Design review of a minibinder against UPF0225 protein CG747_31340

The starting design is a 71-residue helical minibinder that lays its fourth helix and the preceding loop across the strands and loops of its target, the UPF0225 protein CG747_31340 from Streptomycetaceae. All structures and binding outcomes here are computational estimates, and none has been measured.

Target sequence: MSKPRKSSKSPKQRTRQQPPAPVAVSENSPCPCGREASYGECCAPFHQRHAAAPTAERLMRSRYSAFAVGDTAYLLRSWHSTTRPATLELDPVQRWTGLEILATTGGSAFHTEGTVAFRAHYAVRGHAGSQEEHSRFVREDGRWVYVDALPDDGAQVADPT

Starting binder: QNEGLTLEELKQFIKKQLPKFAKKFEEFLKKAKSGDVEEVMKAFFRKIRLARGVGRALYRQFLRRARRARQ

Predicted starting complex, target first:
């Protein structure tokens, strides 16, 4: 008998068949955060509660991936309790297209605080844009979480659309 | 007007969505120089150091909810 195994293709993911937006990311897709790994090997374990991000940079990358895949529960869960919004709704027309890490301070496995400066690329209705952020991270209950942004007066002149 | 957007609606949104900042927002409103809801919201988000991507998401969420509430 030739077919006891079915393909591992996930109908809800439709990774290679998703033409309108890259919001649906399969575990075999490149990770949205830009590390050289699949989503399933890179950020998905953090989203699925199989592991915690070991550094502030990995936490930040995992949050970028969560924005890209629409995982708002992870975004809220990885947010410092004092700055976390009650709910979050993502913009369905904004597609995340790239991530560059610009600088980090602290944030290693041995630190309790760290910062990450990064540039996030996006597209909205065909218009490309980018935003630079300088984000602060701390450990809360033993896990890295996002707290807030540091001032960034060098990137305030970006052309909004 | 601002297409029906009001500072009272923004205050209720902040109280519901960012409850730990509600008192600070009320104090911020006492010193606000603009009646423009978008400008006030952007200035407040900068004051509490909300990341711009998060702030944009929350602003769009506010717009959607304020318009639905008028239905």

In the binder's loop, R49 forms a salt bridge with target D148 and a backbone hydrogen bond with A149. The fourth helix begins against target E132 and E133, and further along its R60, Q61, R64 and R65 meet the target loop carrying T87, E89 and D91. Binder Q17, L18, K20 and F21 form another patch on target S81 to T87. Each variant is compared with the parent sequence, meaning the best design so far.

The first variant changes Q to V at position 61, and it ranks far worse. Binder Q61 hydrogen-bonds to target T87 and the backbone of E89. Valine's side chain can do neither and is less suited to a helix, which may explain why no reliable pose emerges.

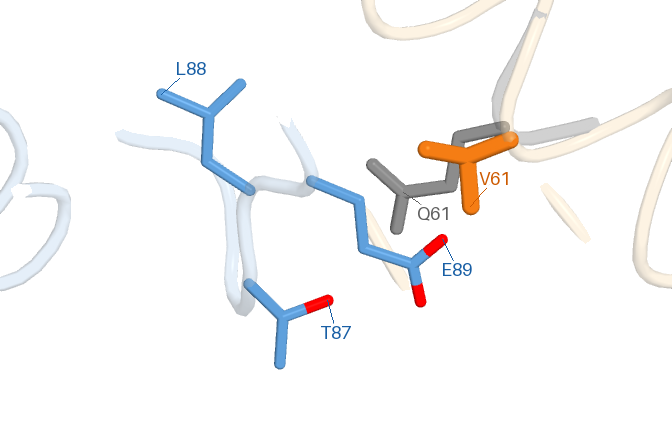
Q to V at position 61 is overlaid on the parent's pose, with the old side chain gray, the new one orange, and target T87, L88 and E89 blue. In every panel, a dashed line is a polar contact in that particular model; the text goes by what most predictions agree on, which may be fewer bonds.

With R to Y at position 64, the modelled interface deteriorates sharply. Neutral tyrosine cannot replace arginine's salt bridge to target E89, and the binder's placement becomes uncertain.

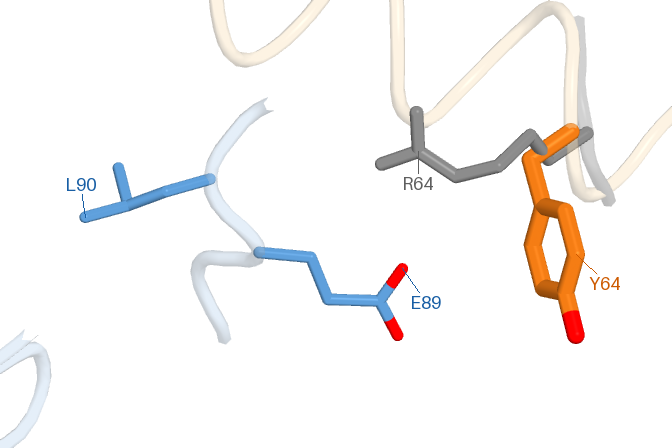
R to Y at position 64 is shown beside target E89 and L90.

Mutating R to Y at position 52 makes the design much less likely to bind, by the model. At the start of the fourth helix, R52 hydrogen-bonds to the backbone of target E132 and, through its own backbone, to E133. A rigid ring may not fit this arrangement, though there is no dependable pose to check.

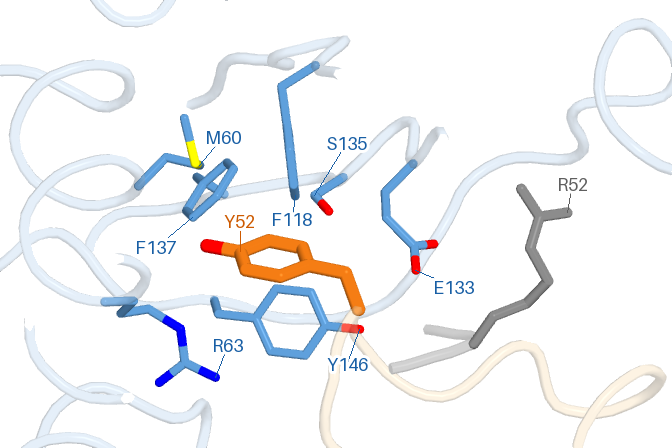
R to Y at position 52 is overlaid on the parent's pose near target R63, F118, E133 and Y146.

Next door, G to Q at position 53 underperforms in silico. Glycine contributes a backbone hydrogen bond to target E133. The glutamine variant cannot be placed with confidence, so contacts do not reveal why the added polar side chain costs it.

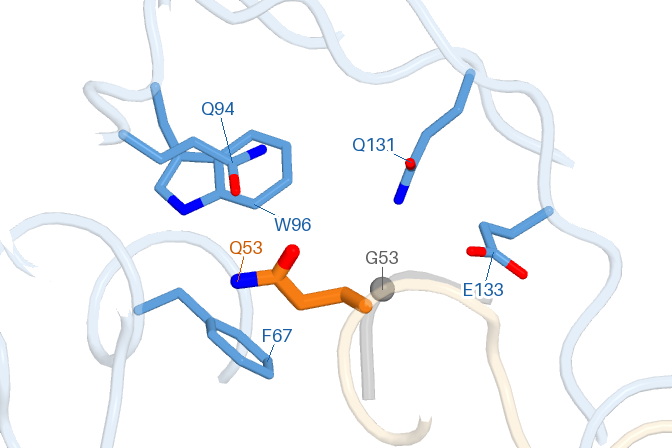
G to Q at position 53 appears among target F67, W96, Q131 and E133.

At the same site, G to M at position 53 improves the modelled interface greatly. In place of glycine's backbone bond, methionine nestles against target Y64, F67, W96 and F118. A flexible, nonpolar chain suits this aromatic pocket, probably better than glutamine's similarly sized but polar one. Binder A51 and V54 also gain packing against target Y146 and F67 respectively, while binder K20 and R56 lose hydrogen bonds. This variant becomes the parent sequence.

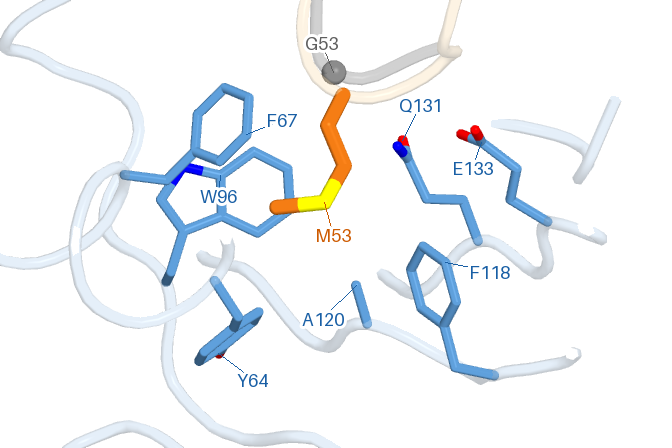
G to M at position 53 is shown with the old binder overlaid on the new pose, amid target Y64, F67, W96 and F118.

In the binder's loop, L to V at position 50 ranks better. Leucine only grazes target W79 and Y146, and valine is just as peripheral to Y146 and A149. The benefit may come from the helix settling differently: binder M53 gains a backbone bond to target E133, and binder L58 and Q61 meet target P85 and L88, although binder V54 loses some packing. V50 joins M53 in the parent sequence.

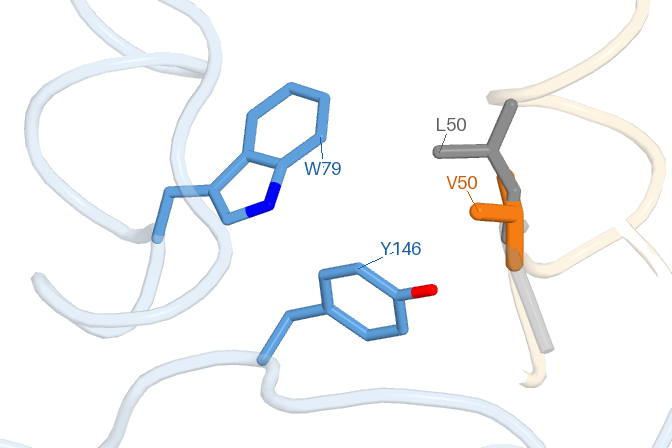
L to V at position 50 is drawn with target W79 and Y146.

The variant with R to H at position 64 is less likely to bind, by the model. In this parent, R64 forms salt bridges with target E89 and D91. Shorter, mostly neutral histidine hardly reaches E89, and binder R68 loses its own bridge to that residue.

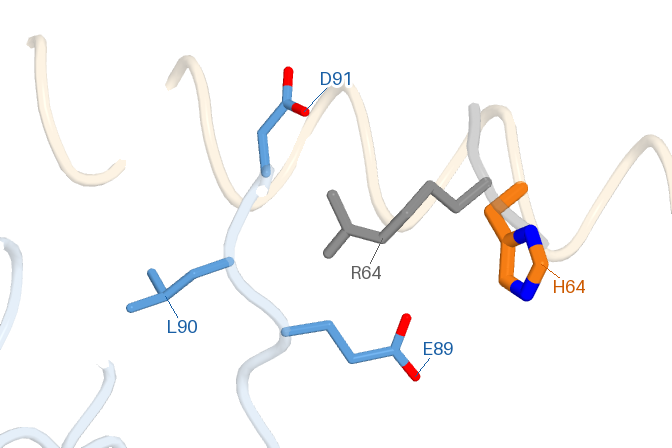
R to H at position 64 is shown facing target E89, L90 and D91.

The modelled interface deteriorates with M to H at position 53. Histidine keeps contact with target F67 and W96 and adds a hydrogen bond to E133, but gives up Y64 and F118. The polar bond apparently does not compensate for a less completely filled pocket.

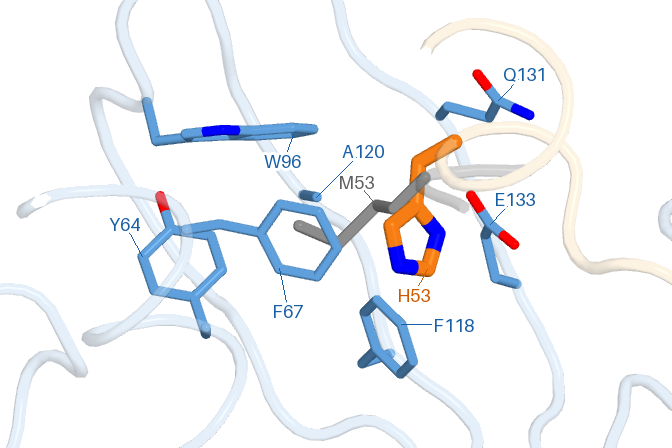
M to H at position 53 appears with target Y64, F67, W96, F118 and E133.

Combining F to G at position 21 with R to F at position 49 ranks far worse. Glycine loses the ring's contact with target T83 and may loosen the binder's second helix. F49 keeps the backbone bond to target A149 and touches P151, but forfeits the salt bridge to D148. Either mutation could account for the decline.

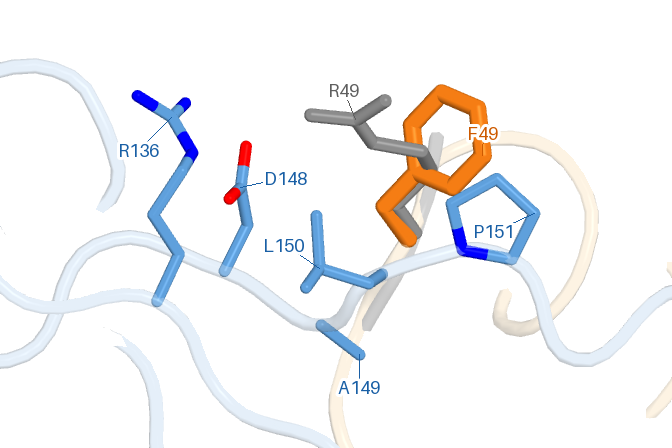
R to F at position 49 is shown near target R136, D148, A149 and P151.

A charge reversal, R to D at position 64, underperforms in silico. The salt bridges to target E89 and D91 disappear, and aspartate finds no lasting contact. Together with tyrosine and histidine, this suggests that the acidic loop prefers a long, positive side chain here.

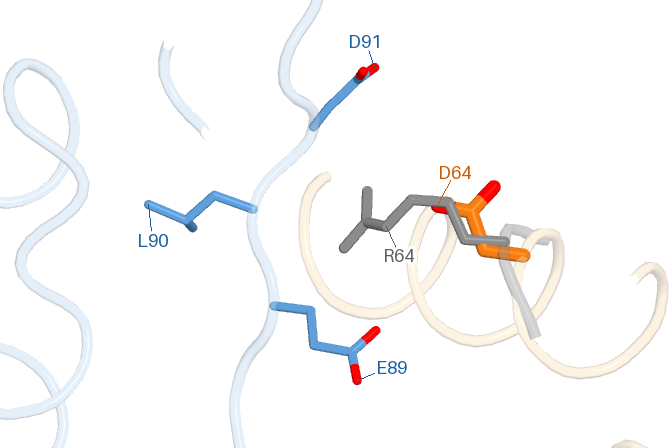
R to D at position 64 is drawn opposite target E89, L90 and D91.

Pairing V to L at position 50 with M to L at position 53 leaves the design much less likely to bind, by the model. L50 remains marginal to the interface, while L53 reaches target F67 and W96 but misses Y64 and F118. Undoing the earlier gain at position 50 probably explains part of the drop, and branched leucine seems to fill the pocket less well than methionine.

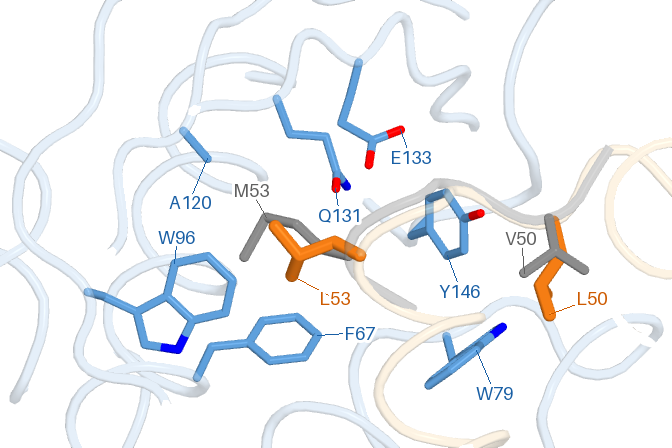
V to L at position 50 and M to L at position 53 appear with target F67, W79, W96 and Y146.

With L to E at position 18 and R to K at position 56, the modelled interface deteriorates markedly. E18 retains leucine's contact with target P85 and bonds to the backbone of A86 and T87, but binder Q17 loses its bonds to those same residues. K56 keeps the hydrogen bond to target Q131 while losing arginine's packing against Y122. The two effects cannot be separated.

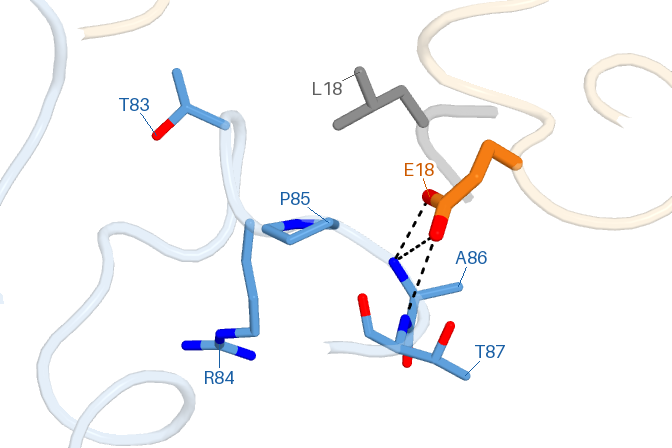
L to E at position 18 is shown along target T83 to T87.

The combination of R to F at position 56 and L to S at position 58 ranks far worse. Phenylalanine cannot supply arginine's hydrogen bond to target Q131, and serine offers little of leucine's nonpolar surface to P85. Both explanations are tentative, since the variant has no trustworthy pose.

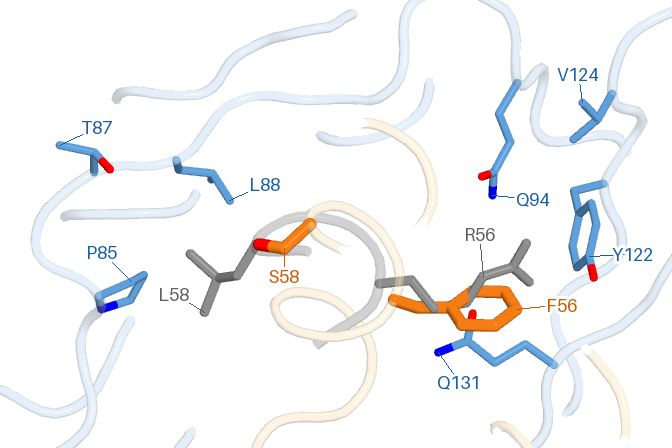
R to F at position 56 and L to S at position 58 are drawn with target P85, L88, Y122 and Q131.

A variant carrying R to F at position 52 and M to G at position 53 underperforms badly in silico. F52 stays against target E133 but loses the bond to E132, while glycine vacates the aromatic pocket. This agrees with the earlier single mutations at both positions, without showing which matters more.

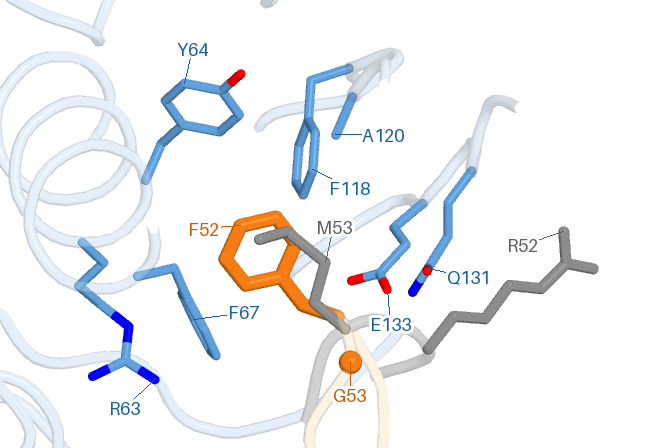
R to F at position 52 and M to G at position 53 appear among target Y64, F67, F118 and E133.

Changing V to I at position 50 ranks worse. Isoleucine brushes target Y146, whereas valine lightly touches A149 as well. Such faint contacts do not explain the difference, though valine is the smallest residue tried here.

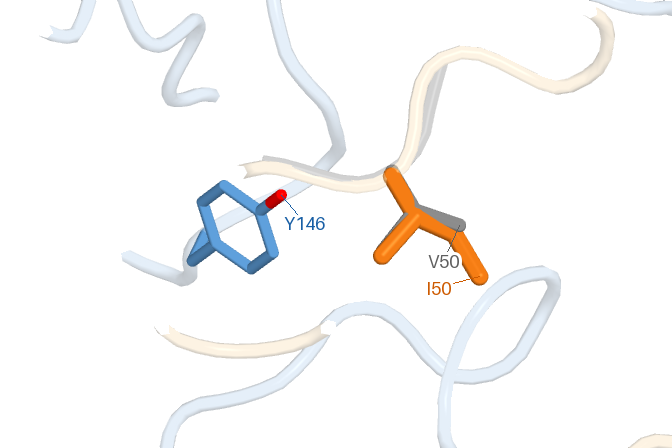
V to I at position 50 is shown next to target Y146.

After R to Q at position 60, the ranking is essentially unchanged. Glutamine still lies against target D91, without arginine's salt bridge to it or hydrogen bond to Q94. Positive charge seems less important here than at binder position 64. The parent sequence keeps R60.

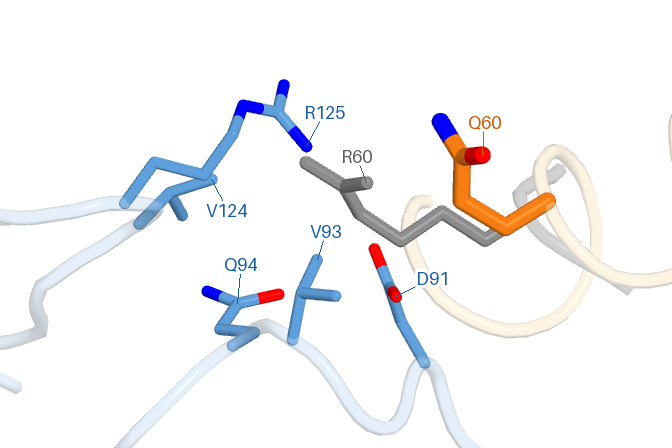
R to Q at position 60 is drawn near target D91, V93 and Q94.

Together, A to G at position 51 and V to E at position 54 outperform the parent sequence in silico. G51 keeps the backbone bond to target Y146 but loses alanine's packing. E54 preserves valine's contacts with target W79 and Y146, reaches F67, hydrogen-bonds to Y146 and forms a salt bridge with R63. These gains plausibly outweigh the nearby negative charge of target E133, and glycine may make room, but neither mutation is tested alone. Both are carried forward.

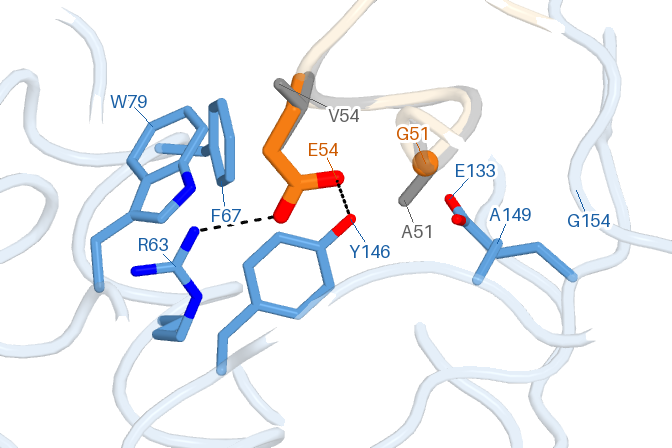
A to G at position 51 and V to E at position 54 appear with target R63, F67, W79, E133 and Y146.

The best design overall therefore carries V50, G51, M53 and E54. It ranks far better than the start, with a confidently predicted interface.

Final binder: QNEGLTLEELKQFIKKQLPKFAKKFEEFLKKAKSGDVEEVMKAFFRKIRVGRMEGRALYRQFLRRARRARQ

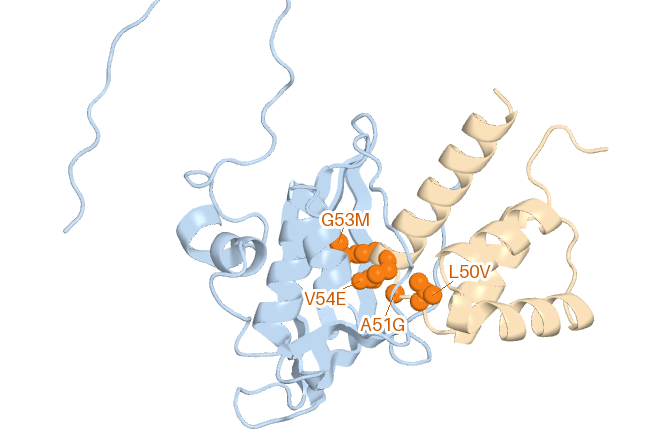
The whole final complex shows the target in pale blue, the binder in pale orange, and side chains that differ from the start as orange spheres.

The predictions favor, above all, a long, flexible, nonpolar side chain at binder position 53, where methionine fills the pocket of target Y64, F67, W96 and F118. Around it they prefer valine at position 50 and the pairing of G51 with E54, whose carboxylate meets target R63 and Y146. Along the helix they favor keeping binder R52 for the backbone of target E132, Q61 for hydrogen bonds to T87 and E89, and R64 for the acidic loop. Binder position 60 tolerates glutamine.

Changes to avoid, by the model, include polar residues or glycine at binder position 53, and probably leucine too, along with larger aliphatic residues at 50, tyrosine at 52, valine at 61 and loss of the positive charge at 64. The binder's Q17 to F21 patch, R49, R56 and L58 also look worth preserving, though that evidence comes only from combined mutations.